# Designing a minibinder against uridine kinase: a residue-by-residue review

A glutamate stands out at this site on uridine kinase from Curtobacterium. It projects from a helix of the target into a mostly uncharged patch of the binder, where leucine, alanine, isoleucine and proline surround it and no positive charge answers it. Both chains below are numbered sequentially.

Target, uridine kinase (possibly one domain of it): MARWAPEETDTMAALATEIAGTHGTARTLVAVDGQPGADVRHVADALVQAFSTQGVTAMHADAVSTDVDGLRAEVVDPFRTTGTAAGVLVVTGTRLLATRSRPLWSWTLWVEADPDLRVADDDPYLGYLRQDDPKAHASAVLDTSDPEHPRRNWNDAC

Starting binder, a 63-residue minibinder: QPKPLSPEAERIPRLIRAAFRVLEEEKASGVPQSINGDGELIMMDPDSEESKRIKAKILAAAQ

The two are predicted to dock like this:
Amino acid sequence: MARWAPEETDTMAALATEIAGTHGTARTLVAVDGQPGADVRHVADALVQAFSTQGVTAMHADAVSTDVDGLRAEVVDPFRTTGTAAGVLVVTGTRLLATRSRPLWSWTLWVEADPDLRVADDDPYLGYLRQDDPKAHASAVLDTSDPEHPRRNWNDAC
Amino acid sequence: QPKPLSPEAERIPRLIRAAFRVLEEEKASGVPQSINGDGELIMMDPDSEESKRIKAKILAAAQ
């Protein structure tokens, strides 16, 4: 069979290489957020595994706080005050790419499970999508509609 | 003044500091870790003796 649909491991390795090449691996903060129903925690763990395979110390934290001040206190400040300069912290949680929270992260991923997803008009998540436009401001977009072959999409107008 | 964390979130900062300290000390192991929203450590291979040892070391350091 032709190999024109790379495996999850290959795709996550390419993302880890991009992050390390652009931002280094010393105290690098990565946010992974996504659509309702997207398995952002799985993607974060796969990204951490990709870093680990490349010899980069990495960890995933599933943050409880939802606002910029809480996120700063819960994950950002503790990470920046560790005794080691080496490492990547990958964060999942809630509304991580909100306009006020975006400056916390070095690099951000938007995960989609269904590119044609329609969020109900009365779903509170719609406010986040419309007001903060997280997909448009992410560093990368990952399409996981085929979970065995996630695909990097671009969030520009190409 | 530091912003107070919710009770559920207070353990996570200690675990982050401890985890990176221990992982750096154990450089060659490279065992992936995660911390969930309840402050629980999730190991990639939780049944391995290496994972158990590293988890115990992180928990002790996080006190």

The glutamate is target Glu74. Nearby, the binder's first helix laid Ile16 against target Val75, Pro78 and Phe79, and sank Phe20 among Thr57, Ala58, Met59, Phe79, Gly87, Val88 and Leu89. Beyond the helix, the binder's first strand ran along the target strand holding His60 and Asp62, and the two were joined backbone to backbone through binder Gln33, Ile35 and Gly37. Binder Met44, in a later loop, rested on target Gln49.

The structures are models, and whether a substitution strengthened, weakened or preserved binding was also computed, never measured. Each mutant is compared with the working design, the best found up to that point.

## Isoleucine 12 to leucine

Ile12 sat on the first helix of the binder and touched target Glu74. The substitution kept the side chain hydrophobic and the same size, changing only where it branches.

For the binder in complex with the target, the leucine 12 variant was predicted to be an affinity-neutral change, and the starting binder remained the working design. Leu12 still met Glu74 and also reached Ala61 and Val75. The likely reason for so little effect is that one aliphatic side chain replaced another of equal bulk.

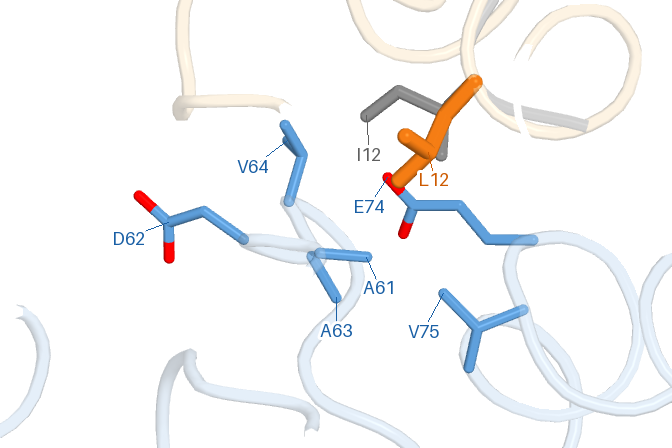
Isoleucine 12 to leucine, with the old side chain in gray, the new one in orange and target residues including Ala61, Glu74 and Val75 in blue. Dashes in these pictures mark polar contacts in a single prediction; the text goes by what most predictions agree on, which may be fewer bonds.

## Asparagine 36 to tyrosine

Asn36 lay on the binder's first strand, with only marginal contact to target Asp62. Tyrosine brought a large aromatic ring to this edge.

Assuming the binder acquired tyrosine 36, the complex with the target was predicted to be less stable, so the substitution was dropped. The ring did find partners, Asp45 and His60 of the target. Elsewhere, however, binder Arg17 lost Pro78, Phe20 lost Val88, and binder Asp38 came close to target Asp62. Those two like charges would repel, which may account for some of the loss.

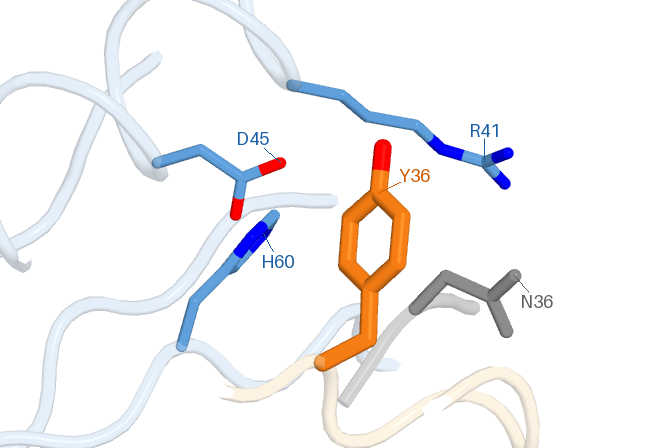
Asparagine 36 to tyrosine, shown with target residues Arg41, Asp45 and His60.

## Serine 6 to phenylalanine, isoleucine 12 to valine, phenylalanine 20 to leucine

This mutant changed three positions at once. Ser6, in the opening loop, had slight contact with target Val64; Ile12 touched Glu74; Phe20 filled the pocket around Met59, Phe79 and Val88.

The predicted outcome for binding was a large decline, and none of the three was kept. The model gave no reliable placement for the mutant, so there are no new contacts to read. Leucine is smaller than phenylalanine and may have left the pocket underfilled, but the three substitutions were never separated.

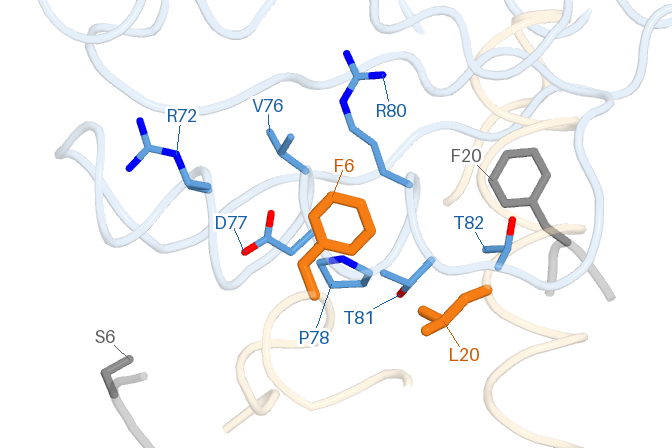
Phenylalanine 20 to leucine and serine 6 to phenylalanine, shown with target residues including Val76, Pro78 and Thr82.

## Alanine 9 to leucine, leucine 23 to isoleucine, asparagine 36 to leucine

Ala9 sat near the start of the first helix, against target Val64 and Glu74. Leu23, further along it, touched Thr57, and Asn36 hovered by Asp62.

With all three changes, this was likely a far poorer binder than the working design, which stayed as it was. Again the binding pose could not be modelled with confidence. The contacts therefore cannot say which substitution did the harm, or whether all of them did.

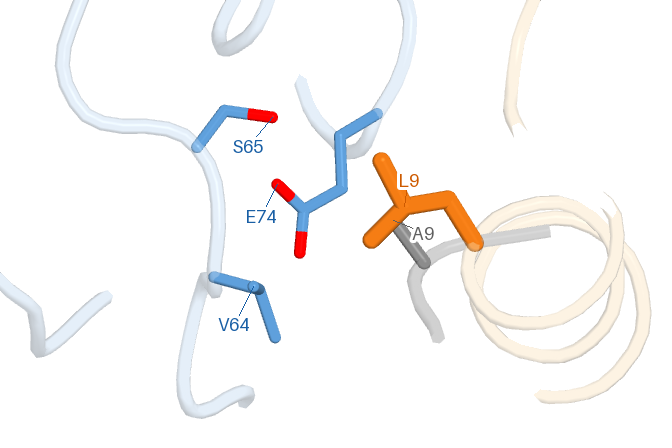
Alanine 9 to leucine, shown with target residues Val64, Ser65 and Glu74.

## Methionine 44 to phenylalanine

Met44 lay in a loop after the first strand and touched target Gln49. Phenylalanine exchanged a flexible side chain for a flat aromatic one.

For the binder in complex with the target, the phenylalanine 44 variant was predicted to be a strongly affinity-enhancing change. It was carried forward as the new working design. Phe44 lay against Asp45 and Val48, on the same target helix. At a distance, binder Glu24 met Ala85, while Ser29 hydrogen-bonded through its backbone to Ser52 and through its side chain to the backbone of Gly55. The gain may owe as much to these distant contacts as to the ring itself.

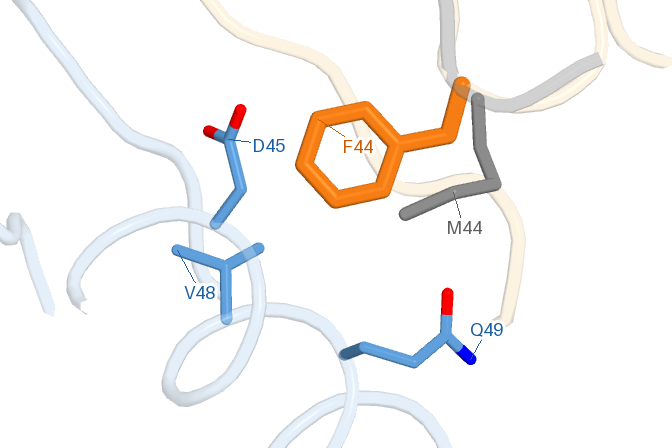
Methionine 44 to phenylalanine, shown with target residues Asp45, Val48 and Gln49.

## Glutamine 1 to arginine, arginine 17 to glutamine, asparagine 36 to phenylalanine

Gln1, at the binder's tip, had no lasting contact. Arg17, on the first helix, rested on target Pro78, and Asn36 was still only grazing Asp62.

Assuming the binder acquired all three, the complex was predicted to be far less stable, and the working design kept Phe44 alone. Gln17 looked productive, with hydrogen bonds to the backbone of Pro78 and to Thr81, whereas Phe36 made only faint contact with Asp45 and Val48. Ser29 lost its bond to Gly55, and Gln33 lost Met59. The new bonds at position 17 evidently did not make up for the rest, though the contacts do not identify the culprit.

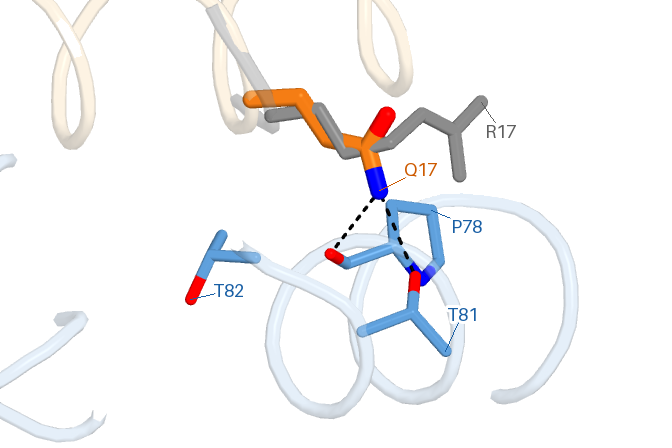
Arginine 17 to glutamine, shown with target residues Pro78, Thr81 and Thr82.

## Serine 6 to leucine, isoleucine 16 to leucine, serine 34 to glutamine

In the working design Ser6 touched nothing steadily. Ile16, at the centre of the helix, met target Val75, Pro78, Phe79 and Leu89, and Ser34, on the strand, met His60.

The predicted outcome for binding was a large decline, so all three were set aside. Leu16 reached Met59 but gave up Pro78 and Phe79. Gln34 kept His60 and added a hydrogen bond to Asp45. The lost hydrophobic contacts at position 16 may have contributed, but the substitutions were not tested apart.

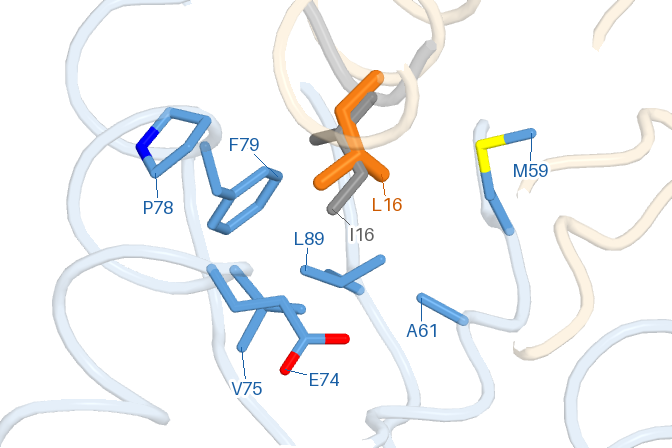
Isoleucine 16 to leucine, shown with target residues including Met59, Val75, Pro78 and Phe79.

## Isoleucine 35 to glutamine

Ile35 was central to the binder's strand. Its side chain covered target Met59 and Ala61, while its backbone paired with His60 and Asp62.

Glutamine 35 in the binder was likely to make it a far poorer binder than the working design, and isoleucine stayed. The binder moved on the target, and Gln35 had no steady contact left. Lys3 formed a salt bridge with Asp67 in the new position, but Ser29 lost its hydrogen bonds to Ser52 and Gly55. A polar side chain is probably a poor substitute where isoleucine covered hydrophobic surface.

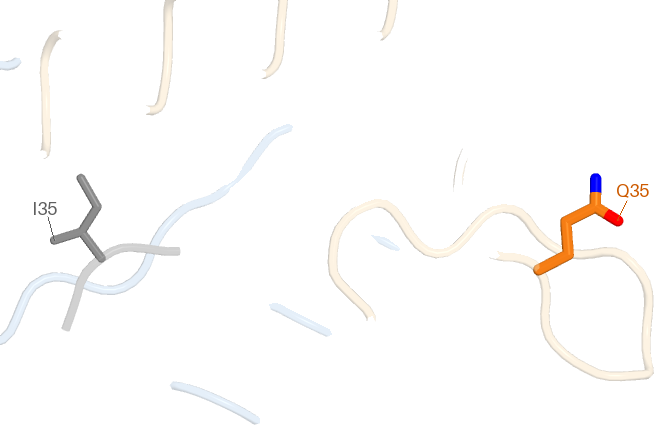
Isoleucine 35 to glutamine, with no target residue close enough to be drawn.

## Serine 34 to alanine

Ser34, next along the strand, touched target His60. Alanine removed only its hydroxyl group.

For the binder in complex with the target, the alanine 34 variant was predicted to be a strongly affinity-reducing change, and serine was retained. The pose shifted here too: Ala34 touched Val48 instead of His60, Ile35 paired with the backbone of Ala58, and Ser29 again lost its bonds to Ser52 and Gly55. The missing polar group beside His60 may have mattered, although the contacts do not prove it.

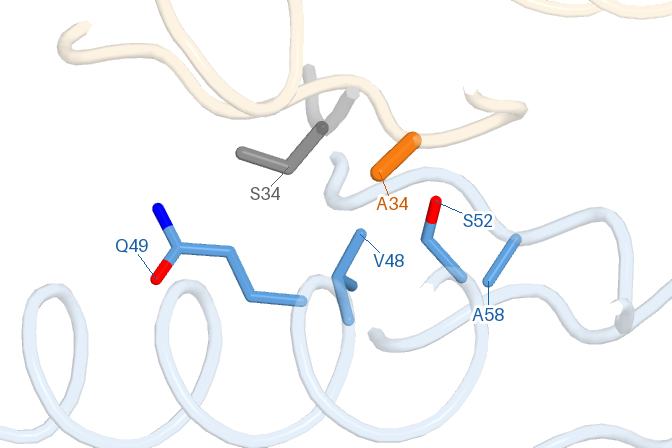
Serine 34 to alanine, shown with target residues Val48, Gln49, Ser52 and Ala58.

## Phenylalanine 20 to tyrosine

Phe20 was the most deeply engaged side chain on the helix, among target Thr57, Ala58, Met59, Phe79, Thr82, Gly87, Val88 and Leu89. Tyrosine kept the ring and added a hydroxyl.

Assuming the binder acquired tyrosine 20, the complex with the target was predicted to be far less stable, so phenylalanine stayed. Tyr20 hydrogen-bonded to the backbone of Met59 and Val88, yet lost touch with Ala58 and Leu89, and the binder shifted. The likely reason is the cost of placing a polar group in a mostly hydrophobic pocket.

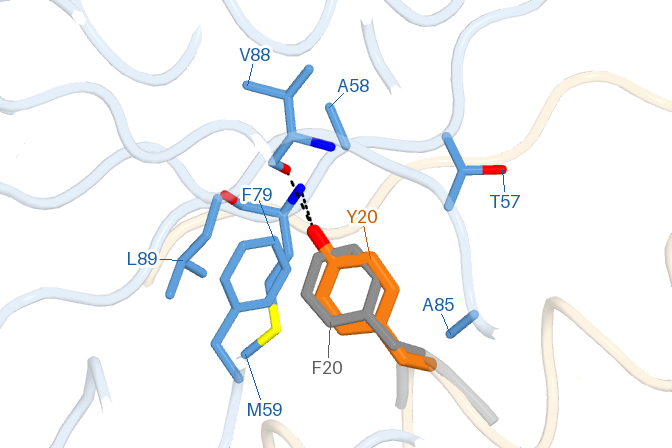
Phenylalanine 20 to tyrosine, shown with target residues including Met59, Phe79, Val88 and Leu89.

## Phenylalanine 44 to lysine

This substitution returned to the loop position where Phe44 lay on target Asp45 and Val48. Lysine replaced the ring with a long, positively charged chain.

The predicted outcome for binding was no real change, and the working design kept phenylalanine. Lys44 left Asp45 and Val48 and hydrogen-bonded to Gln49. That new bond may have offset the lost contacts, which suggests that an aromatic ring is not essential here.

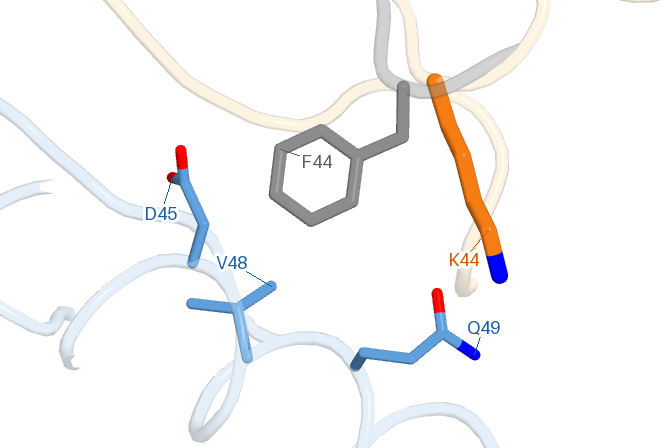
Phenylalanine 44 to lysine, shown with target residues Asp45, Val48 and Gln49.

## Proline 13 to arginine

Pro13, early in the helix, touched target Glu74 and Pro78. Arginine placed a positive charge beside that glutamate.

Arginine 13 in the binder was likely to make it a far poorer binder than the working design, and proline remained. Arg13 kept both neighbours and hydrogen-bonded to the backbone of Ala73, but the pose shifted. Phe20 lost Thr82 and Val88, and Ser29 lost its backbone bond to Ser52. The larger side chain may have pushed the helix out of place, at more cost than the opposite charge could repay.

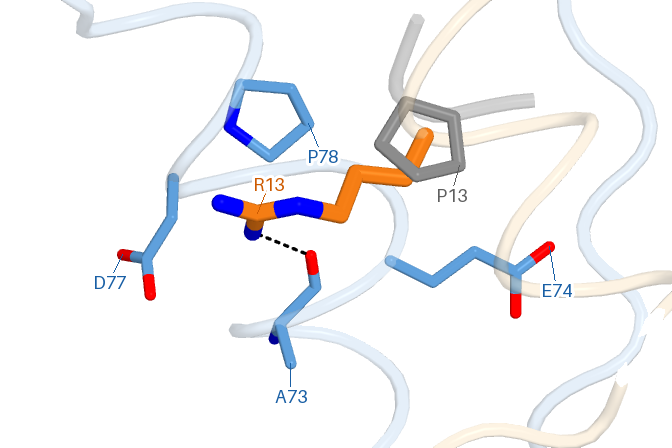
Proline 13 to arginine, shown with target residues Ala73, Glu74, Asp77 and Pro78.

## Glutamine 1 to arginine, leucine 5 to tyrosine, glycine 30 to glutamate

Gln1 was free of the target, Leu5 grazed Ser65, and Gly30, in the loop after the helix, grazed Ser52.

For the binder in complex with the target, this triple variant was predicted to be an affinity-reducing change, and it was not adopted. Arg1 and Tyr5 found no steady partner, and Glu30 gained nothing beyond Ser52. Phe20 also lost Thr82. These small differences do not really explain the result.

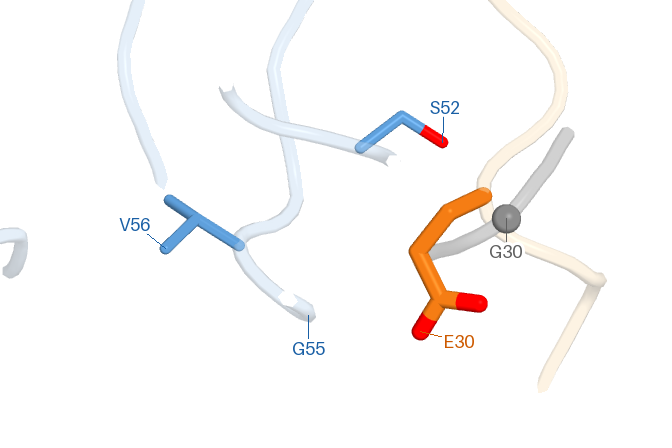
Glycine 30 to glutamate, shown with target residues Ser52, Gly55 and Val56.

## Isoleucine 12 to glutamine, phenylalanine 20 to serine, leucine 23 to glutamate

Three hydrophobic residues on the helix became polar or charged: Ile12 at Glu74, Phe20 in its pocket, and Leu23 at Thr57.

Assuming the binder acquired all three, the complex was predicted to be far less stable, and none was kept. No dependable pose emerged. Stripping so much hydrophobic surface from one helix is the likely cause, without saying how the blame divides.

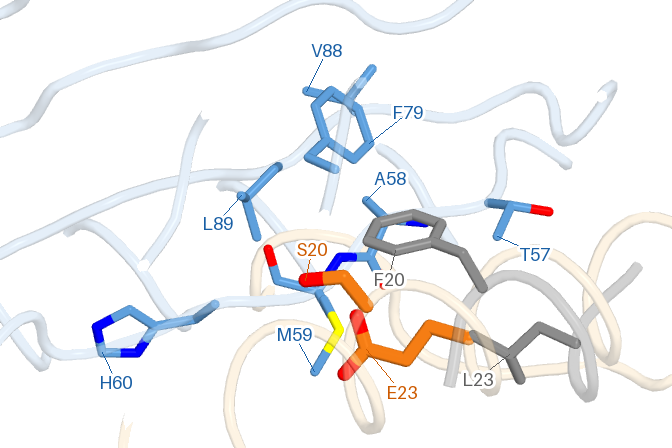
Phenylalanine 20 to serine and leucine 23 to glutamate, shown with target residues including Thr57, Met59, Phe79 and Val88.

## Leucine 23 to phenylalanine

Leu23 sat one helical turn beyond Phe20 and touched target Thr57. Phenylalanine enlarged it.

The predicted outcome for binding was a decline, and leucine stayed. Phe23 still touched Thr57, but Phe20 lost Val88 and Leu89, and Ser29 lost its backbone bond to Ser52. The added bulk may have disturbed the neighbouring Phe20.

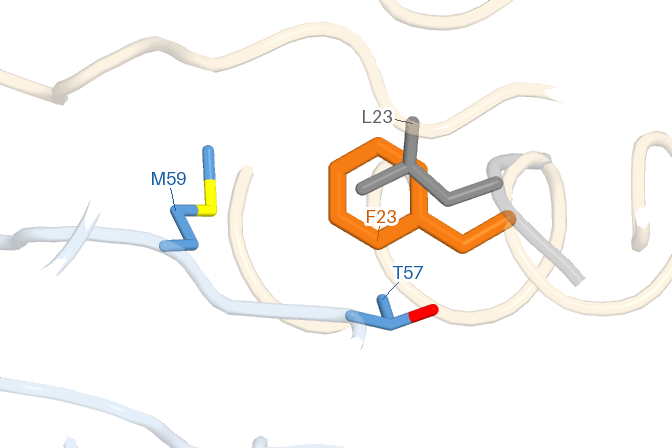
Leucine 23 to phenylalanine, shown with target residues Thr57 and Met59.

## Lysine 3 to tyrosine, arginine 17 to threonine, glycine 30 to arginine

Lys3, in the opening loop, had no steady contact. Arg17 rested on target Pro78, and Gly30 was near Ser52.

The triple mutant was likely a better binder than the working design, and all three substitutions were carried forward. Tyr3 hydrogen-bonded to Asp67 and lay over Asp69, Gly70 and Ala73. Thr17 hydrogen-bonded to the backbone of Pro78. Arg30 bonded through its backbone to Ser52 and through its side chain to the backbone of Thr53, and also touched Gly55; Ser29 gave up its own backbone bond to Ser52. The new polar contacts plausibly helped, but the share of each substitution is unknown.

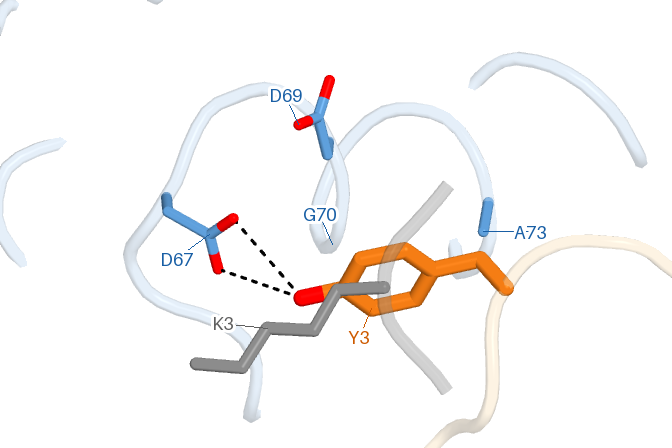
Lysine 3 to tyrosine, shown with target residues Asp67, Asp69, Gly70 and Ala73.

## Alanine 9 to threonine

Ala9 touched target Val64 and Glu74. Threonine was slightly larger and carried a hydroxyl.

For the binder in complex with the target, the threonine 9 variant was predicted to be an affinity-neutral change, and alanine was kept. Thr9 held Val64 but lost Glu74, and Ile35 lost Ala61. The modest change in size may explain the modest effect.

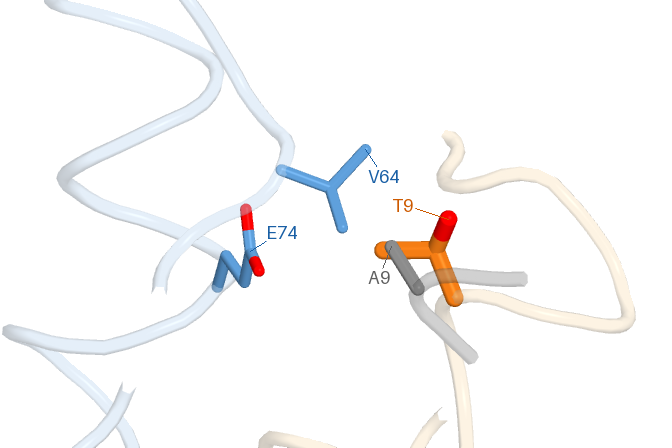
Alanine 9 to threonine, shown with target residues Val64 and Glu74.

## The best design

The best design overall carried Tyr3, Thr17, Arg30 and Phe44, and was predicted to bind far better than the starting binder.

Final binder: QPYPLSPEAERIPRLITAAFRVLEEEKASRVPQSINGDGELIMFDPDSEESKRIKAKILAAAQ

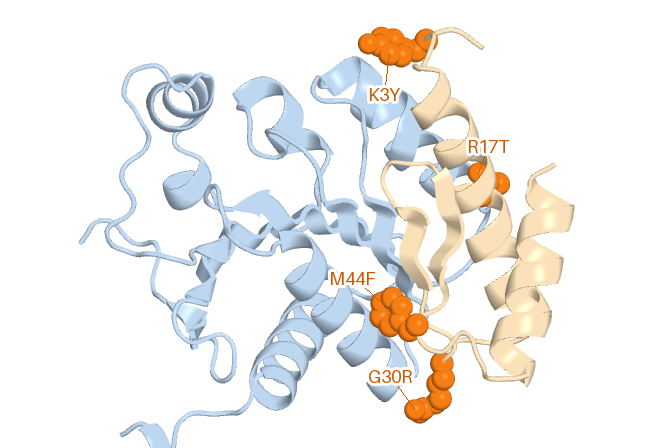
The whole final complex, with the target in pale blue, the binder in pale orange and the side chains that differ from the start as orange spheres.

## What this target wants from a binder

The predictions favored a hydrophobic helix face. Position 20 carried the most contact and favored phenylalanine: tyrosine alone was costly, and leucine and serine failed in combinations. Position 23 favored leucine over the bulkier phenylalanine. Position 12 accepted isoleucine or leucine, and position 9 alanine or threonine. Isoleucine 16 covered Val75, Pro78, Phe79 and Leu89, though leucine there was tested only alongside other changes.

Beside Glu74, the predictions favored proline at position 13; an arginine there did not pay, despite its opposite charge. On the strand, they favored isoleucine at 35 and serine at 34. Large side chains at position 36 are best avoided: tyrosine alone was worse, and phenylalanine and leucine appeared in failing combinations.

Around the rim, position 44 favored phenylalanine or lysine over methionine. Tyrosine 3, threonine 17 and arginine 30 were favored as a set, reaching Asp67, the backbone of Pro78 and the Ser52 to Gly55 stretch, but their separate worth remains open.